The binder, a nanobody, covers a largely helical surface of a response regulator transcription factor from Alphaproteobacteria, where leucines lie among polar and charged side chains. All structures and outcomes here come from computation, not measurement.

Target: MSVEQKTRVLVIDDDPLILELVSTLLGTLECTVVGSALNGAEGLVLFTEERPDLVLLDFMMPGLSGLETLKKMLEIEPKATVVMLTAVENSAVSDDCILAGAQDFIRKDLPPNDLARRLSDLVNKIRIA

Starting nanobody: QVQLQESGGGLVQPGGSLRLSCAASGSLSGLIAMGWYRQVPGKERELVATIFGDGFIAFADSARGRFTISRGNAKNTVYLQMNNLKPEDTAVYYCWSLGLRYGLTQTWGQGTQVTVSS

This is the structural model for those sequences.
Amino acid sequence: MSVEQKTRVLVIDDDPLILELVSTLLGTLECTVVGSALNGAEGLVLFTEERPDLVLLDFMMPGLSGLETLKKMLEIEPKATVVMLTAVENSAVSDDCILAGAQDFIRKDLPPNDLARRLSDLVNKIRIA
Amino acid sequence: QVQLQESGGGLVQPGGSLRLSCAASGSLSGLIAMGWYRQVPGKERELVATIFGDGFIAFADSARGRFTISRGNAKNTVYLQMNNLKPEDTAVYYCWSLGLRYGLTQTWGQGTQVTVSS
Repeated sequence: MSVEQKTRVLVIDDDPLILELVSTLLGTLECTVVGSALNGAEGLVLFTEERPDLVLLDFMMPGLSGLETLKKMLEIEPKATVVMLTAVENSAVSDDCILAGAQDFIRKDLPPNDLARRLSDLVNKIRIA
Repeated sequence: QVQLQESGGGLVQPGGSLRLSCAASGSLSGLIAMGWYRQVPGKERELVATIFGDGFIAFADSARGRFTISRGNAKNTVYLQMNNLKPEDTAVYYCWSLGLRYGLTQTWGQGTQVTVSS
């Protein structure tokens, strides 16, 4: 029996509008949002429970920061694919995340069609890999 | 408030074609995408195709190659051209829109039945 496997995605962002937008846009792609969280601590619980193929992780979060959450995820699963969500480009921030093991960045302040394109490209890369 | 009006459903033989249309009206400011979902009774709605304001299109794998989504000249109307229809395409087809004004709003049409049967 052949079953098409959809990319399983976890979304973590302290802004509920971003969670809804990103999750809705992912719903127009060949992927499944297996969970969403408003903070890093809840995100880590879902990460261990759901074992997602892809994590979209907000950089700027109160409490457990995006960078700290990224590091903890990679301690749990060194091969995890984590892509950071950022409101602005900041080379110092991106360097720290890349050194910690983030796969890439997506600007969440893009127009929705451009954000959908970036998400589509990312999902397609994971499906091929 | 966005309102969606679907048309074009019906009964068709396997291998046949149908063209669905959906017109959006009301407060169209902030409308960023329109598209089609379908639902077989007792199952979750599933994506068929989405078109964004700039022409970016996303398709479900099940629709790729057989279905085409396009916009009309007024840009508040979308069409789903369905070719080489199969019995498994039988479902209620819902027009869907996504708006971003004072928050994210999804709007659904009433649905139009597509039945593929000999």

Numbering is sequential along each chain. Mutations are always in the binder, and the residues they contact are the target's.

## Position 58

Ala58 in CDR2 only grazes the target's Thr28 and Leu29, so what does A58T do to predicted affinity?

It raises it greatly, and this variant becomes the running best. Threonine hydrogen-bonds to the Thr28 backbone and packs against Leu29. Its hydroxyl and methyl probably suit this partly polar, partly greasy spot.

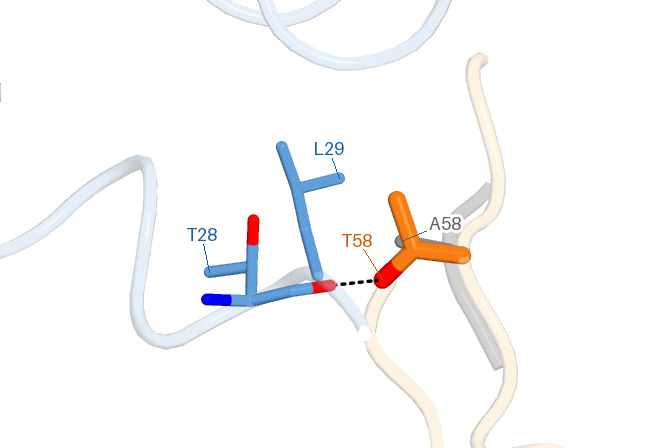
A58T beside Thr28 and Leu29, with the old side chain gray, the new one orange and target residues blue. These views use one predicted model apiece and draw its polar contacts as dashes; some don't hold up in repeat predictions, and the text doesn't count them.

## Position 32

Ile32 in CDR1 rests on Pro112. What's I32V likely to do to binding?

Likely nothing, and the running best stays. Valine still reaches Pro112, so the extra carbon seems dispensable.

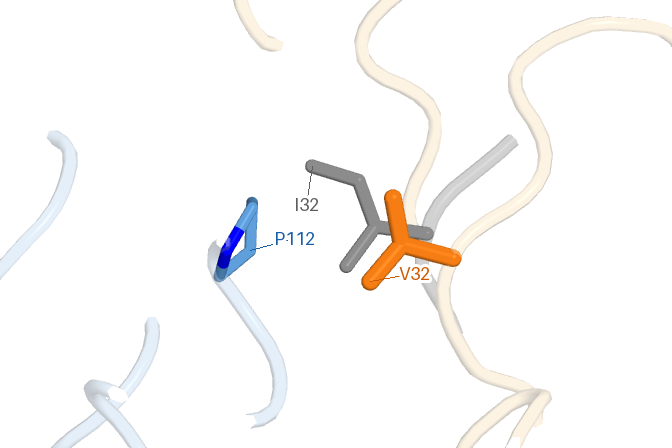
I32V beside Pro112.

## Positions 54, 56, 58 and 59

Does D54H+F56M+T58K+F59K favour binding? In CDR2, Asp54 hydrogen-bonds to Asn113 and forms a salt bridge with Arg117, Phe56 lies against Ala116, Arg117 and Ser120, Thr58 holds Thr28 and Leu29, and Phe59 has no steady contact.

It strongly disfavours predicted binding and is dropped. The model cannot place it reliably. Losing an acid and adding lysines near a target arginine may contribute.

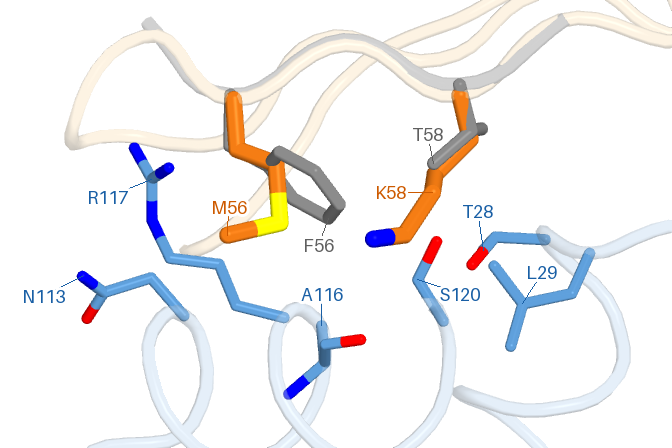
T58K and F56M laid onto the earlier pose, near Thr28, Leu29, Ala116 and Arg117.

## Positions 58, 59, 96 and 100

What does T58V+F59K+W96S+L100I do to predicted affinity? Thr58 bonds to Thr28, Phe59 has no regular partner, and in CDR3 Trp96 presses on Thr28 while Leu100 brushes Pro112.

It lowers it sharply, leaving the pose uncertain and the running best unchanged. Valine lacks the hydroxyl and serine lacks the ring, so both may loosen the hold on Thr28.

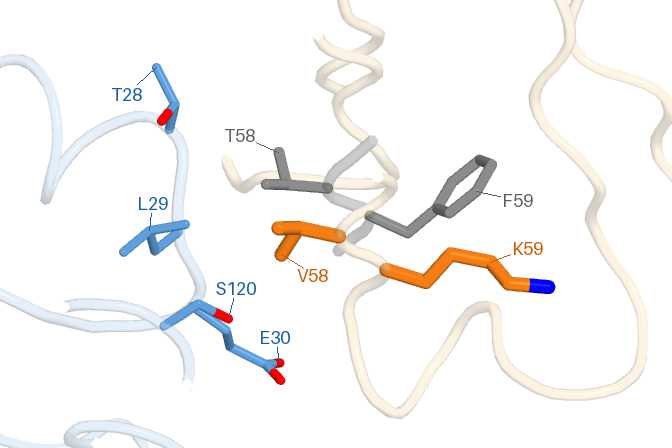
T58V and F59K near Thr28, Leu29 and Glu30.

## Positions 32, 50, 54 and 58

Ile32 touches Pro112, Thr50 in CDR2 and Thr58 meet Thr28, and Asp54 pairs with Arg117. What's I32S+T50E+D54N+T58F likely to do to binding?

Likely diminish it greatly, so it is discarded. No dependable pose emerges. Removing the salt bridge and crowding Thr28 with larger residues are possible causes.

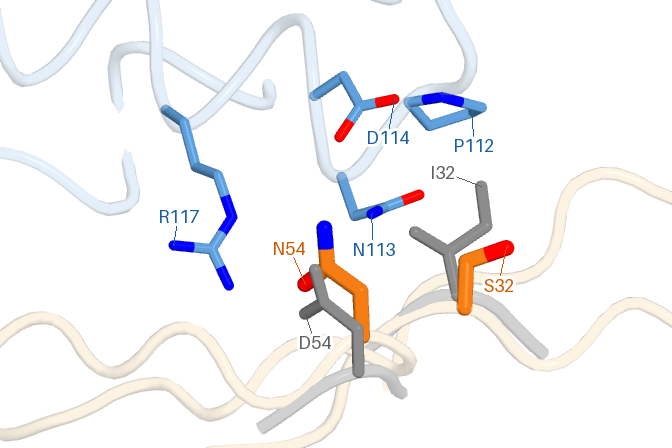
D54N and I32S laid onto the earlier pose, near Pro112, Asn113 and Arg117.

## Positions 58, 98 and 104

Does T58S+L98I+L104I favour binding? Thr58 contacts Thr28 and Leu29, while in CDR3 Leu98 meets Thr24 and Leu104 covers Glu20, Leu21 and Thr24.

It heavily disfavours predicted binding and is not kept. Both isoleucines retain their partners. Serine keeps the hydrogen bond but loses Leu29, and the binder's Asp61 lets go of Glu30. Threonine's methyl may matter, though it is not tested alone.

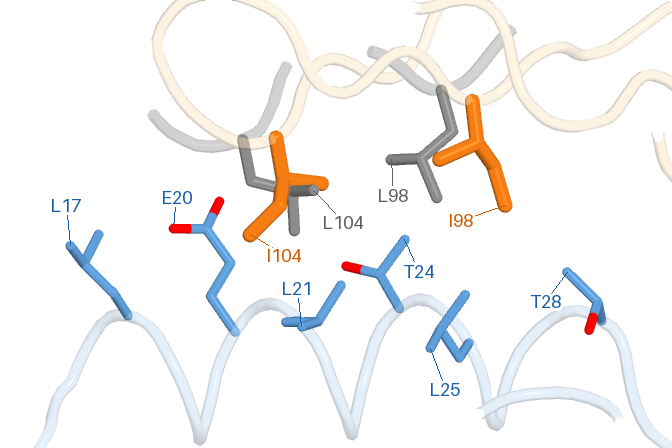
L104I and L98I near Glu20, Leu21 and Thr24.

## Positions 53, 104 and 105

Gly53 in CDR2 and Thr105 in CDR3 have no lasting contacts, while Leu104 covers Glu20, Leu21 and Thr24. What does G53N+L104V+T105I do to predicted affinity?

It raises it, giving a new running best. Asn53 hydrogen-bonds to Asn113, Val104 keeps the same partners, Ile105 stays clear, and the binder's Leu100 gains Leu21. Either added contact could help, but the credit belongs to the group.

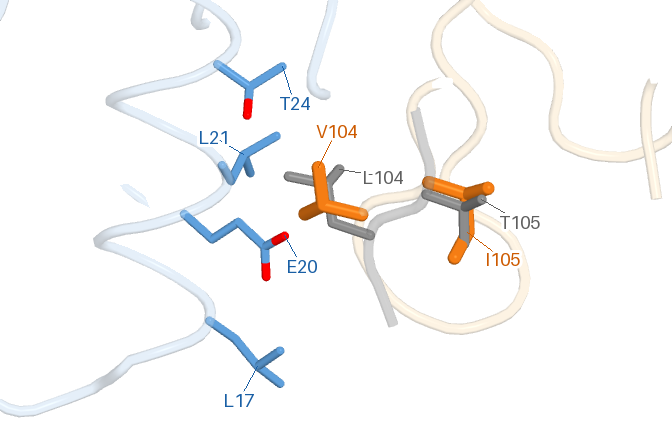
L104V and T105I near Glu20, Leu21 and Thr24.

## Positions 32, 57, 99 and 103

What's I32V+I57L+G99Q+G103R likely to do to binding? Ile32 sits on Pro112, while Ile57 in CDR2 and both CDR3 glycines lack stable contacts.

Likely enhance it, and all four mutations carry forward. Val32 keeps Pro112, Arg103 skims Leu17, Leu57 and Gln99 find no steady partner, and Asn53 loses its hydrogen bond. These contacts do not explain the gain.

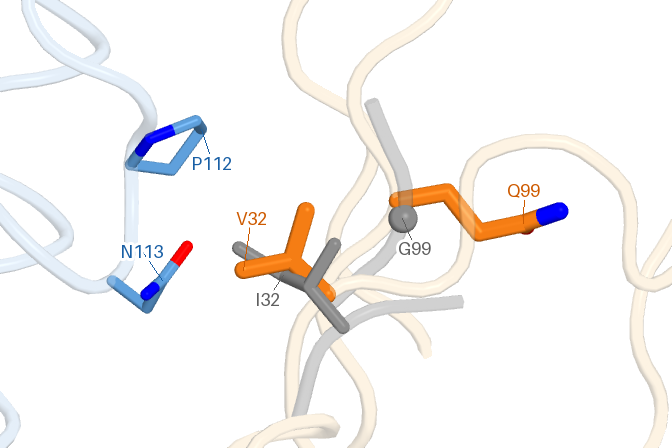
I32V and G99Q near Pro112 and Asn113.

## Positions 52, 59 and 100

Phe52 in CDR2 spans Leu25, Thr28, Asn113 and Ala116, Phe59 now grazes Glu30, and Leu100 leans on Pro112. Does F52Q+F59L+L100I favour binding?

It strongly disfavours predicted binding and is set aside. Its placement is doubtful. Polar glutamine is probably a poor substitute for a ring bridging two helices.

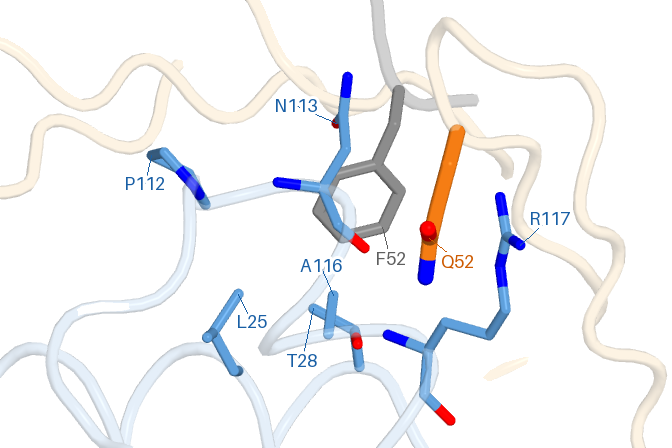
F52Q near Leu25, Thr28, Asn113 and Ala116.

## Position 98

Leu98 packs against Thr24. What does L98F do to predicted affinity?

Nothing meaningful, so the running best stands. The ring adds Leu21 and Leu25, and hydrogen bonds form from the binder's Asn53 to Asn113 and Gln106 to Thr24. More contacts need not improve the prediction.

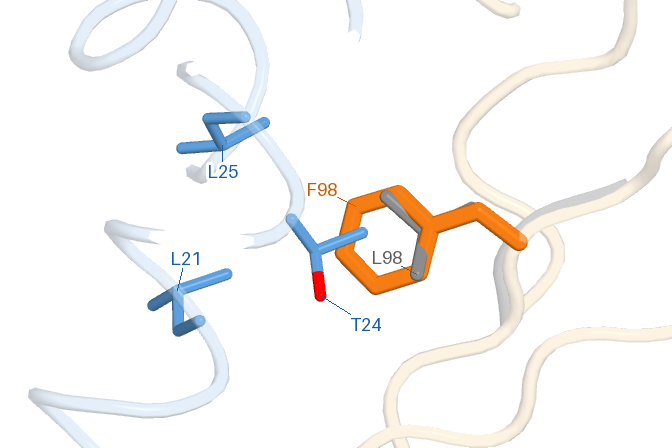
L98F beside Leu21, Thr24 and Leu25.

## Positions 54, 56 and 58

What's D54T+F56W+T58L likely to do to binding? Asp54 bonds to Asn113 and Arg117, Phe56 covers Ala116, Arg117 and Ser120, and Thr58 grips Thr28 and Leu29.

Likely diminish it greatly, and it is dropped. Trp56 keeps its partners, but Thr54 merely touches Asn113 and Leu58 loses the backbone bond. The binder's Leu47, Thr50 and Phe52 also shed contacts. Asn53 regains its bond to Asn113, apparently too little to offset the lost polar anchors.

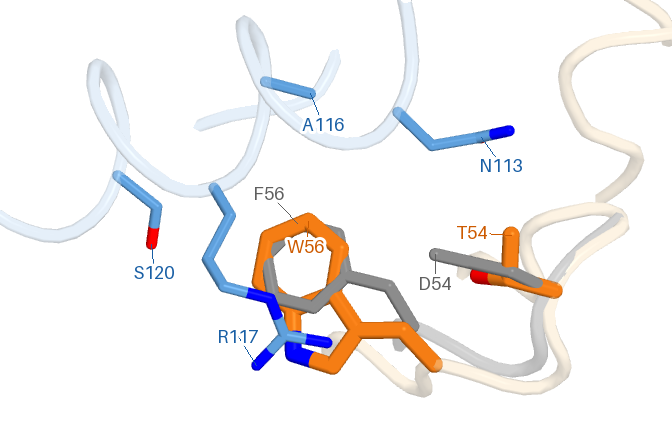
F56W and D54T near Asn113, Ala116, Arg117 and Ser120.

## Positions 32, 52 and 100

Val32 and Leu100 share Pro112, while Phe52 bridges the helices bearing Leu25 and Ala116. Does V32I+F52L+L100Y favour binding?

It greatly disfavours predicted binding and is not retained. Ile32 keeps Pro112 and Tyr100 adds Leu17 and Leu21, but Leu52 reaches only Asn113, and the binder's Phe56 loses Ala116. Leucine may be too small to replace the ring.

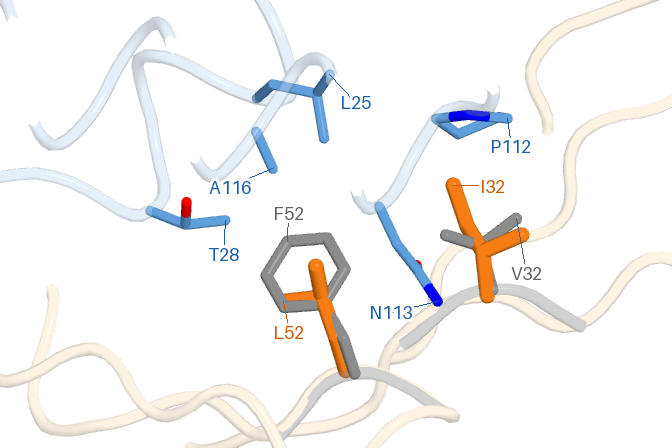
F52L and V32I near Leu25, Thr28, Pro112 and Ala116.

## Positions 54, 59 and 100

What does D54F+F59W+L100N do to predicted affinity? Asp54 engages Asn113 and Arg117, Phe59 brushes Glu30, and Leu100 rests on Pro112.

It lowers it steeply, with no trustworthy pose, and the running best remains. A greasy ring at a polar site and an amide at a greasy one are both plausible culprits.

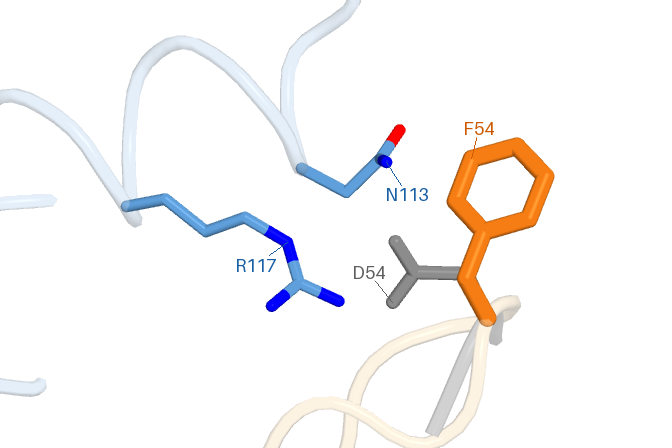
D54F laid onto the earlier pose, near Asn113 and Arg117.

## Positions 50, 58 and 98

Thr50 packs against Thr28, Thr58 bonds to that residue's backbone, and Leu98 meets Thr24. What's T50E+T58N+L98Q likely to do to binding?

Likely diminish it severely, so it is discarded. The pose is unresolved, but burying charged and polar groups along this helix may be costly.

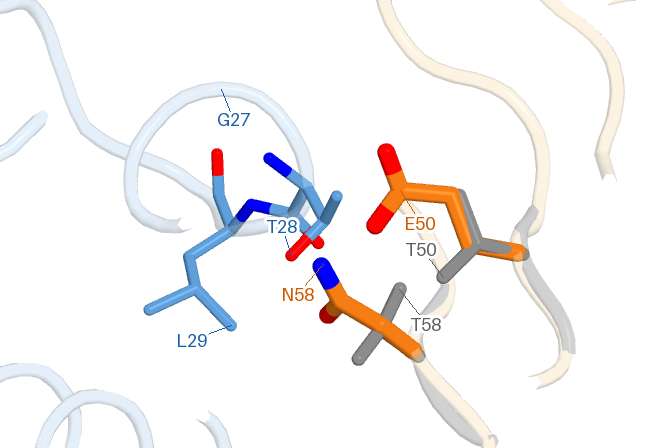
T58N and T50E laid onto the earlier pose, near Gly27, Thr28 and Leu29.

## Positions 32, 52, 54 and 100

Does V32I+F52V+D54P+L100P favour binding? Val32 and Leu100 contact Pro112, Phe52 spans two helices, and Asp54 pairs with Arg117.

It strongly disfavours predicted binding and is not kept. No convincing pose appears. The ring and salt bridge are both gone, and prolines may distort the loops.

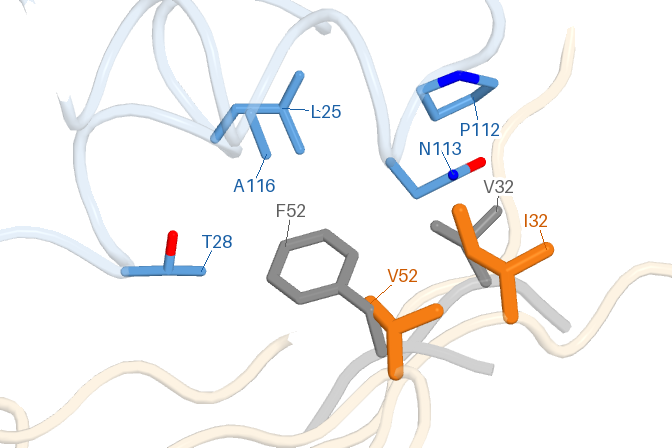
F52V and V32I laid onto the earlier pose, near Leu25, Thr28, Pro112 and Ala116.

## What does this target want from a binder?

The overall best carries I32V+G53N+I57L+A58T+G99Q+G103R+L104V+T105I. It has a confidently modelled interface and is predicted to bind far better than the start.

Its sequence: QVQLQESGGGLVQPGGSLRLSCAASGSLSGLVAMGWYRQVPGKERELVATIFNDGFLTFADSARGRFTISRGNAKNTVYLQMNNLKPEDTAVYYCWSLQLRYRVIQTWGQGTQVTVSS

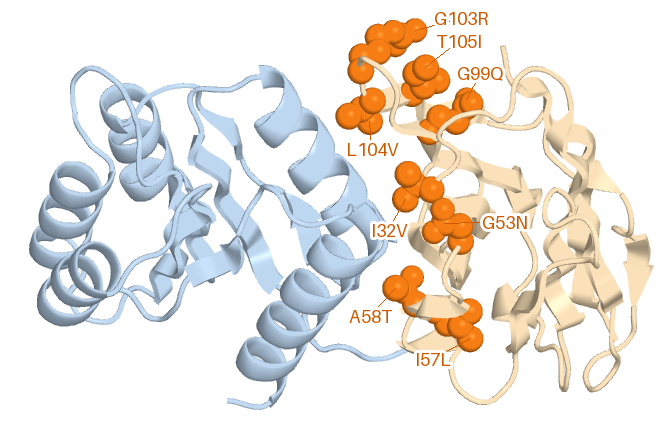
The final complex, with the target pale blue, the binder pale orange and changed side chains as orange spheres.

The predictions most clearly favour threonine at binder position 58, offering a hydroxyl to the target's Thr28 backbone and packing against Leu29. They also favour an aromatic ring at 52 between the helices and an acid at 54 facing Asn113 and Arg117, though these are only changed alongside other mutations.

Around that core, the binder's Phe56 covers Ala116, Arg117 and Ser120, and its Leu47, Thr50 and Trp96 surround Thr28. In the framework, Tyr37 hydrogen-bonds to the Gly27 backbone and Asp61 forms a salt bridge with Arg127. Hydrophobic side chains suit binder positions 32 and 100 at Pro112, and 98 and 104 at Thr24, with some freedom of size at 32, 98 and 104.

The predictions argue against combinations that replace Thr58, shrink Phe52, remove the charge at 54 or put charged side chains against the target's Thr28.